An arginine on one of the target's helices marked this site, offering both a positive charge to pair with and a long aliphatic stem to lie against. The target was the small ribosomal subunit protein bS16 from Sandaracinaceae, and the binder was a 94-residue miniprotein. All structures and binding outcomes here came from computation, with no experiment behind them.

Target sequence: MVKIRLARAGSKKRPFYHIVVTDKQNARDGRFIEQIGLYDPSKPDADARVDQDRMAYWVGVGAQVSPRVLKVSRAAAGAQAQA

Starting binder: DYVRERIREVLLEAFEQNKDKLRRAKRRLLRYLKEGGEEDDEEDRIFIRSIIRSILKRLIRKELRRLRKEFGEEAVSEEDIKEVMEPLVDLVMR

Predicted structure:
């Protein structure tokens, strides 16, 4: 089962996340199929970078998406449309 | 005209072959957004429409490339693609 989720990155003092596509079988060992974005929780969600083309590909083939990734993606997409 | 009709044919075929999958994707995205809290139904639907557009466009990427090779890049305009695609996205979102 393929899922788009957050993967921890950075340090304890400066935590941030990669937005990654994973296979549930490999999620425990930190492997992922693809990185499609960056999310810094200390900044507004709209500042996140999300590759919507790659997200659309994986969603189209049936991938699950964590709710947090979707909310971040929605915020980022809205900010880009206004710019 | 003729190229626009070819774009319509390509999009309609992809839509018919994938409409159940597209509707399932729409429902899953809506569900996930609602589970995440802070609901904004209009913003949610605008975002989901953009994802559905991206999925449809990806499904026909190869055929669009063929059309551009046959008729030239300028003959296959993004404006025409959008005009044909929007009614199909409306049907998914209904």
């Amino acid at each position: 089962m393929v899922k788009i989720r957050l993967a921890r990155a950075g340090s304890k003092k400066r935590p941030f996340y990669h937005i990654v596509v994973t296979d549930k079988q490999n999620a425990r060992d930190g492997r992922f199929i693809e990185q499609i974005g960056l999310y810094d929780p200390s900044k507004p969600d709209a500042d996140a970078r999300v590759d919507q083309d790659r997200m659309a590909y994986w969603v189209g083939v049936g991938a699950q998406v964590s709710p947090r990734v979707l909310k971040v993606s929605r915020a980022a997409a809205g900010a880009q449309a206004q710019a | 005209d003729y190229v626009r009709e070819r774009i319509r044919e390509v999009l309609l075929e992809a839509f018919e072959q994938n409409k159940d999958k597209l509707r399932r994707a729409k429902r899953r995205l809506l569900r996930y957004l609602k589970e995440g809290g802070e609901e904004d139904d209009e913003e949610d639907r605008i975002f989901i429409r953009s994802i559905i557009r991206s999925i449809l466009k990806r499904l026909i990427r190869k055929e669009l490339r063929r059309l551009r090779k046959e008729f030239g890049e300028e003959a296959v305009s993004e404006e025409d693609i959008k005009e044909v695609m929007e009614p199909l996205v409306d049907l998914v979102m209904r």

The binder's first helix initially lay against target Val59, Gly62 to Val65, Leu70 and Lys71. Its second ran from that arginine, Arg74, to Gln52 and Asp53. Each round mutated the incumbent, the best design so far, and was judged against it.

In round 1, our calculations indicated that Tyr32 to Met, in the binder's first helix, disfavored complex formation. The tyrosine had covered target Gln64, Val65 and Leu70, whereas methionine reached only Leu70, and binder Leu29 lost its hold on that leucine. The slimmer side chain probably covered this patch less well.

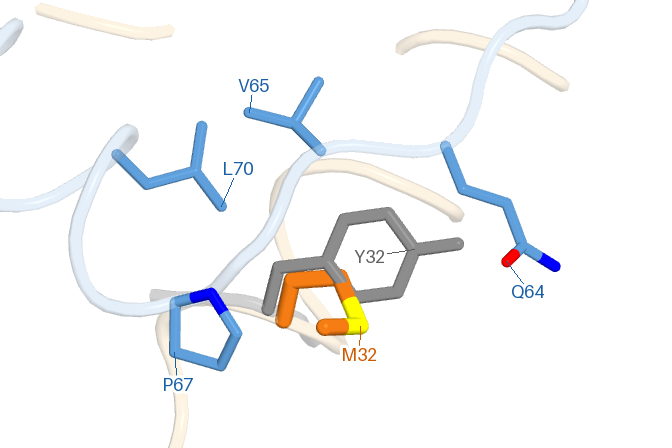
Tyr32 to Met near target Gln64, Val65, Pro67 and Leu70, with the old side chain gray, the new one orange and target residues blue. Only one of the repeated predictions is pictured each time, with dashes for its possible hydrogen bonds; the text goes by what most predictions agree on, which may be fewer bonds.

For Ile51 to Leu, in the second helix, round 2 predicted a large decrease in binding. The side chain moved from target Gln52 to Ala56, and neighboring Ser50 lost its hydrogen bonds to Gln52. The two residues are equally large, so the position of the branch likely mattered.

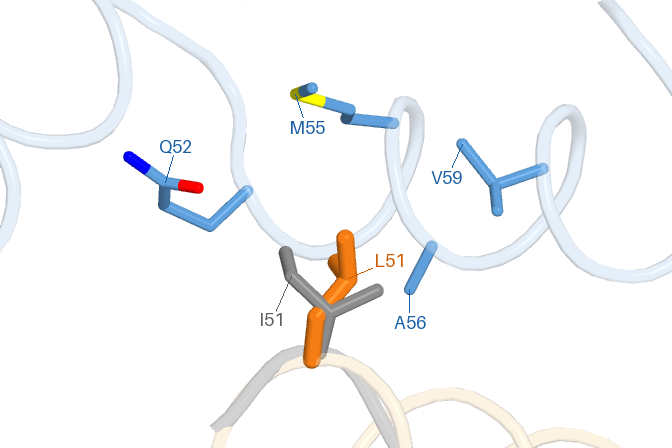
Ile51 to Leu beside target Gln52, Met55, Ala56 and Val59.

Under Ala25 to Phe and Phe47 to Tyr in round 3, modelled binding was severely impaired. Ala25, in the first helix, had grazed target Val59, while Phe47, in the second, had rested on Leu70, Ser73, Arg74 and Ala77. The complex could not be modelled reliably, leaving no contacts to explain the result.

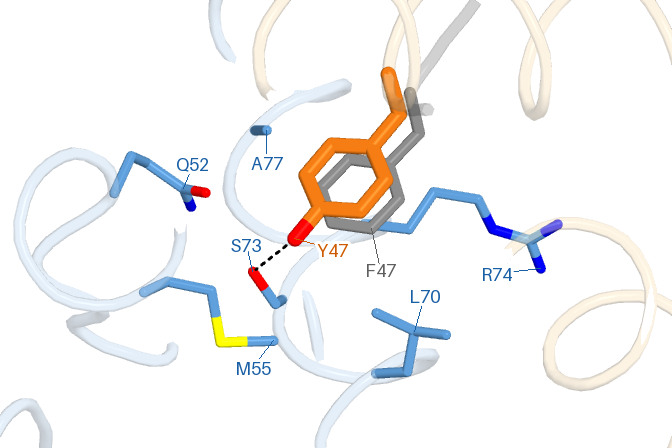
Phe47 to Tyr among target Met55, Leu70, Ser73, Arg74 and Ala77.

The round 4 variant, Ser50 to Ala with Arg58 to Lys in the second helix, was predicted to lower affinity. Alanine gave up the hydrogen bonds to target Gln52. Lysine kept the salt bridge to Asp53 but left Ala56, and binder Arg61 lost its own bridge to Asp53. Either mutation could have weakened this polar end of the interface.

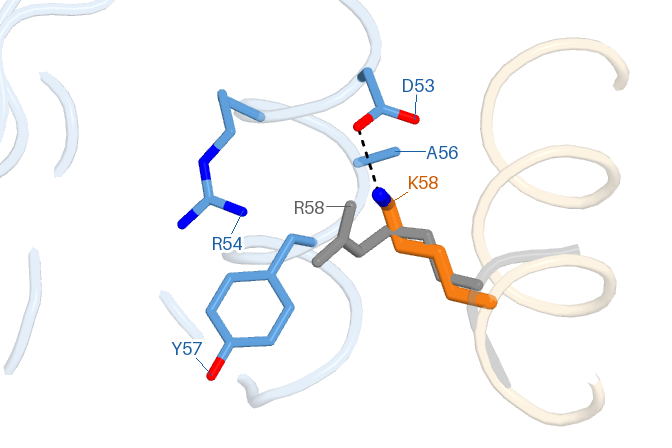
Arg58 to Lys near target Asp53, Arg54, Ala56 and Tyr57.

Following Glu35 to His in round 5, computed binding was reduced. This first-helix glutamate had only brushed target Pro67, and histidine made no lasting contact. So small a difference did not explain the loss.

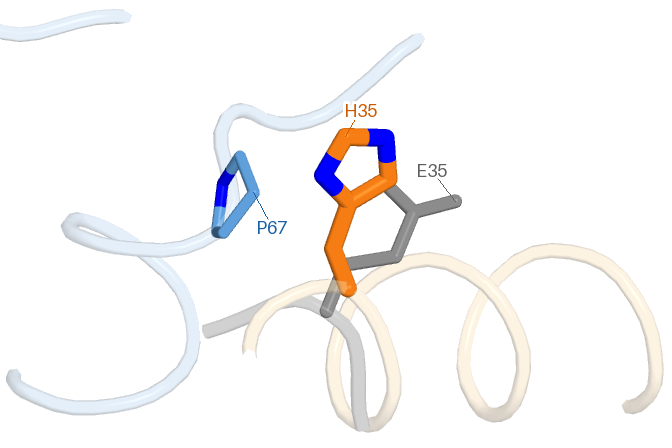
Glu35 to His near target Pro67.

With Ile55 to Gln in round 6, the modelled interaction was undermined. From the second helix, isoleucine had packed against target Ala56, Val59 and Gly60. Glutamine kept Ala56 and hydrogen-bonded to its backbone, but that apparently did not repay the lost nonpolar packing. The starting design remained the incumbent.

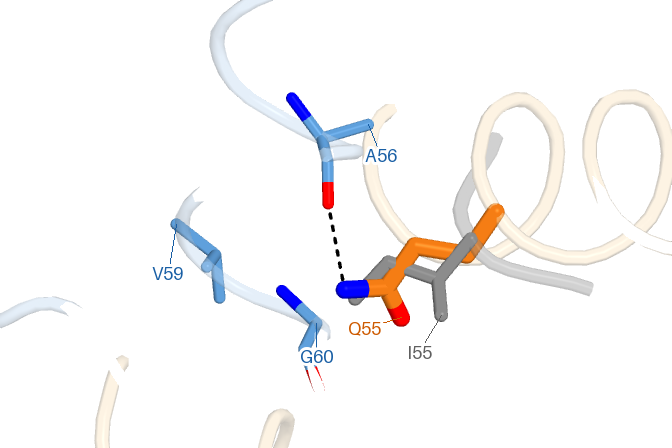
Ile55 to Gln beside target Ala56, Val59 and Gly60.

In round 7, our calculations indicated that Tyr32 to Met together with Glu38 to Leu favored complex formation. Glu38, in the loop between the binder's helices, had hardly reached target Lys71 and Arg74. Leucine settled against Pro67, Leu70 and Lys71, with its backbone hydrogen-bonded to Arg74. Met32 now lay on Gln64 and Val65, and binder Glu43 gained a salt bridge to Arg74. Since Met32 alone had fared worse, leucine covering a nonpolar patch was the likelier source of the gain, though it was never tested alone. Both mutations were carried forward.

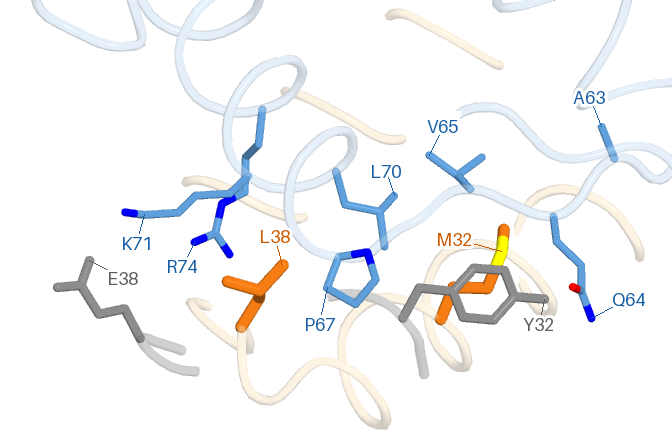
Tyr32 to Met and Glu38 to Leu near target Gln64, Val65, Pro67, Leu70, Lys71 and Arg74.

For Ile55 to Gln on this new incumbent, round 8 predicted an increase in binding. Here isoleucine touched only target Ala56, and binder Ile51 had taken over Val59. Glutamine again bonded to the Ala56 backbone, and Ile51 gained contact with Ala56. Unlike in round 6, there was little packing to surrender, which plausibly made the same hydrogen bond a net gain. Gln55 joined the incumbent.

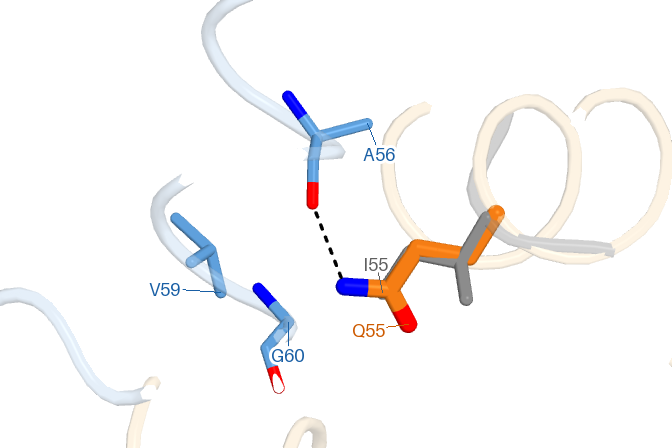
Ile55 to Gln alongside target Ala56, Val59 and Gly60.

Under Lys21 to Ile and Ser54 to Leu in round 9, predicted binding was impaired. Position 21, in the first helix, skimmed target Gly60 either way. Leu54, in the second, pressed on Gln52 and Ala56, which serine had scarcely met. Binder Ser50 lost its bonds to Gln52 and Phe47 slipped off Leu70, so crowding was possible, although neither mutation was isolated.

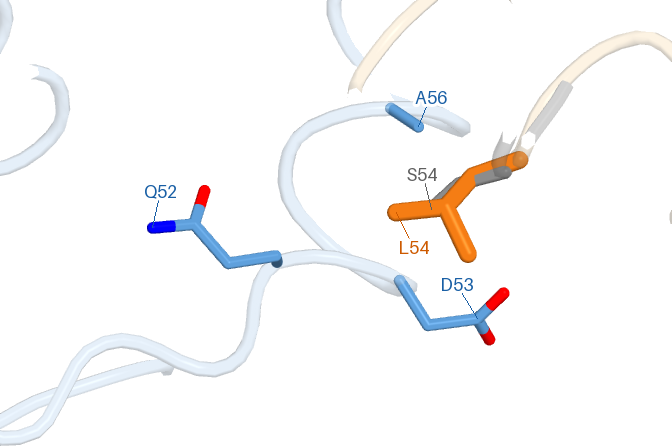
Ser54 to Leu near target Gln52, Asp53 and Ala56.

The round 10 variant, Phe47 to Tyr with Ile51 to Leu, was predicted to lower affinity sharply. Tyrosine hydrogen-bonded to target Ser73 but lost Met55 and Leu70, while leucine lost Val59. Binder Ser50 also let go of Gln52, as it had with Leu51 alone in round 2, casting suspicion on the leucine.

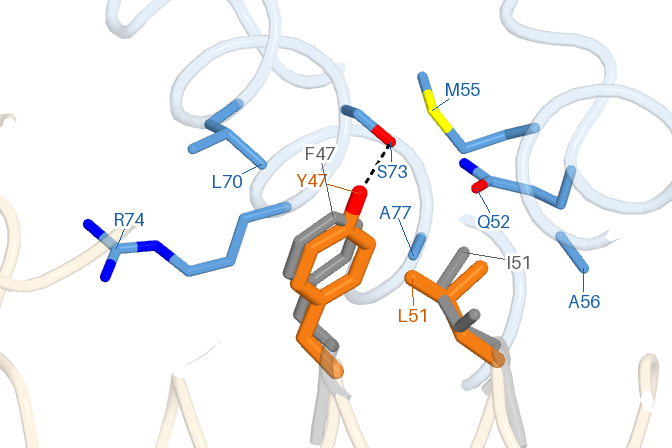
Phe47 to Tyr and Ile51 to Leu among target Gln52, Met55, Ala56, Leu70, Ser73 and Arg74.

Following Arg28 to Leu and Ser50 to Val in round 11, computed binding was essentially unaltered. Position 28, in the first helix, stayed at the fringe of target Val59, Gly62 and Ala63. Valine packed against Gln52 in place of serine's hydrogen bonds. Binder Arg58 lost its salt bridge to Asp53, while Ser54 gained a hydrogen bond there. These exchanges may have balanced, and the incumbent stood.

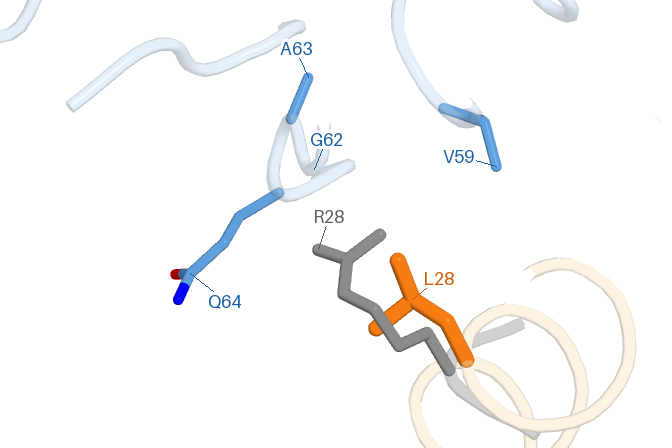
Arg28 to Leu near target Val59, Gly62, Ala63 and Gln64.

With Lys57 to Arg in round 12, the modelled interaction was largely undisturbed. Neither side chain at this second-helix position engaged the target consistently, and the charge was conserved. The mutation was not kept.

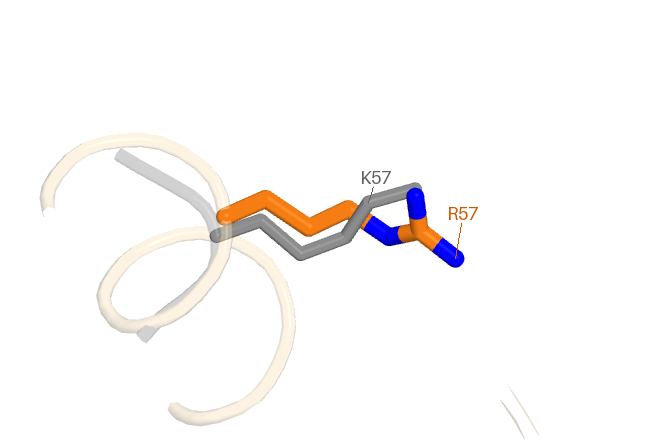
Lys57 to Arg, with no target residue close enough to be drawn.

In round 13, our calculations indicated that Glu43 to Ala with Phe47 to Tyr was about neutral toward complex formation. Ala43, in the second helix, still touched target Arg74 but could form no salt bridge. Tyrosine lost Met55, yet kept Leu70 and bonded to Ser73. It was thus tolerated in this pairing, suggesting that its partner mutations had driven the losses in rounds 3 and 10. The incumbent stayed.

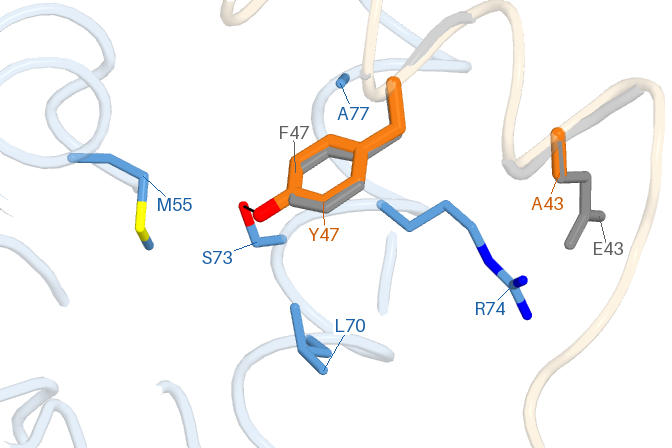
Phe47 to Tyr and Glu43 to Ala near target Met55, Leu70, Ser73, Arg74 and Ala77.

For Arg28 to Lys with Arg58 to Asn, round 14 predicted a decrease in binding. Lys28 was peripheral, just reaching target Gly62. The short, neutral Asn58 bonded to the Asp53 backbone but gave up the salt bridge and the packing on Tyr57. That looked the likelier cost, although the mutations were not separated.

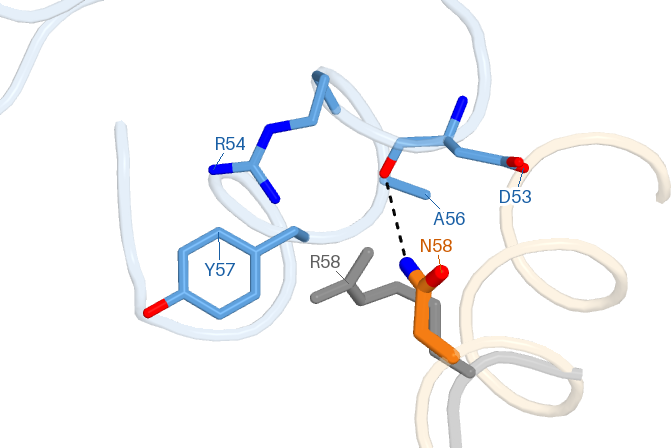
Arg58 to Asn near target Asp53, Arg54, Ala56 and Tyr57.

Under Leu33 to Phe and Asp44 to Gln in round 15, predicted binding was roughly preserved. Phe33, in the first helix, kept target Leu70 and added Arg74. Gln44, in the second, dropped its salt bridge to Arg74, as did binder Glu43, while Ile46 reached Ala77 and Ala81. New packing may have offset the lost charge pairs. Neither mutation was adopted.

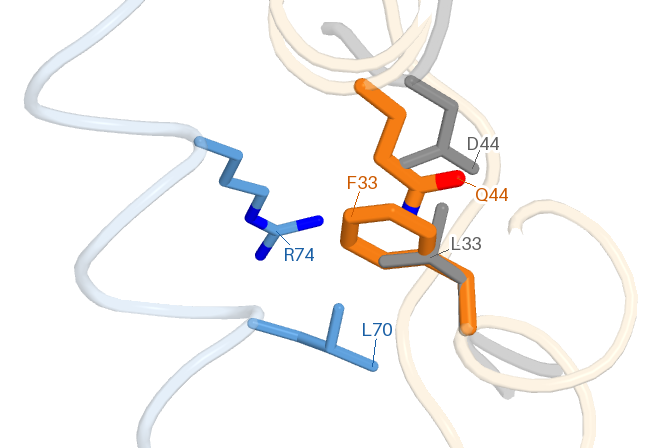
Leu33 to Phe and Asp44 to Gln beside target Leu70 and Arg74.

The round 16 variant, Ala25 to Phe, was predicted to lower affinity greatly. Alanine had made no sustained contact, and the ring now met target Val59 and Gly60. However, binder Met32 lost Gln64, Leu33 lost Leu70, and Ser50 lost its backbone bond to Gln52. The bulk probably wedged the first helix away, consistent with round 3.

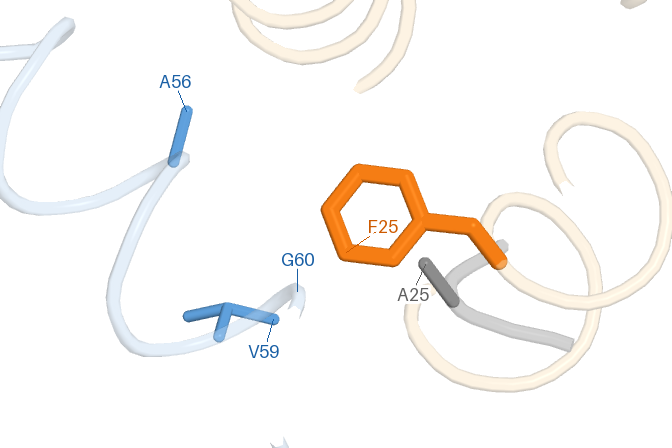
Ala25 to Phe near target Ala56, Val59 and Gly60.

The best design overall came from round 8 and carried Tyr32 to Met, Glu38 to Leu and Ile55 to Gln. Its predicted binding was far better than the starting design's, and its interface was modelled with confidence.

Final binder: DYVRERIREVLLEAFEQNKDKLRRAKRRLLRMLKEGGLEDDEEDRIFIRSIIRSQLKRLIRKELRRLRKEFGEEAVSEEDIKEVMEPLVDLVMR

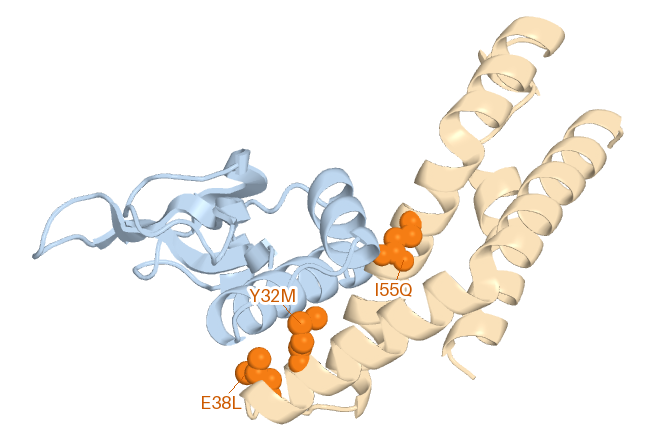
The whole final complex, with the target pale blue, the binder pale orange and side chains that differ from the start as orange spheres.

For this target, the predictions favored nonpolar cover along the site. Binder Leu38 and Leu33 lay over target Leu70, with Met32 on Gln64 and Val65, and Leu29 on Val59. An aromatic ring at binder 47 spanned target Met55 to Ala77, and branched Ile51 fitted Met55, Ala56 and Val59. Methionine at 32 and glutamine at 55, which bonded to the Ala56 backbone, were favored only in designs that also carried Leu38.

At the ends, the favored design set binder Glu43 and Asp44 against target Arg74, Ser50 against Gln52, and Arg58 and Arg61 against Asp53. Some of these polar links could be lost at little predicted cost when other contacts formed, and both variants that replaced Arg58 fared worse, each alongside another mutation. The predictions argued most strongly against a bulky ring at binder 25 and leucine at 51, and also against histidine at 35. They favored added contact only where it left the rest of the interface well seated.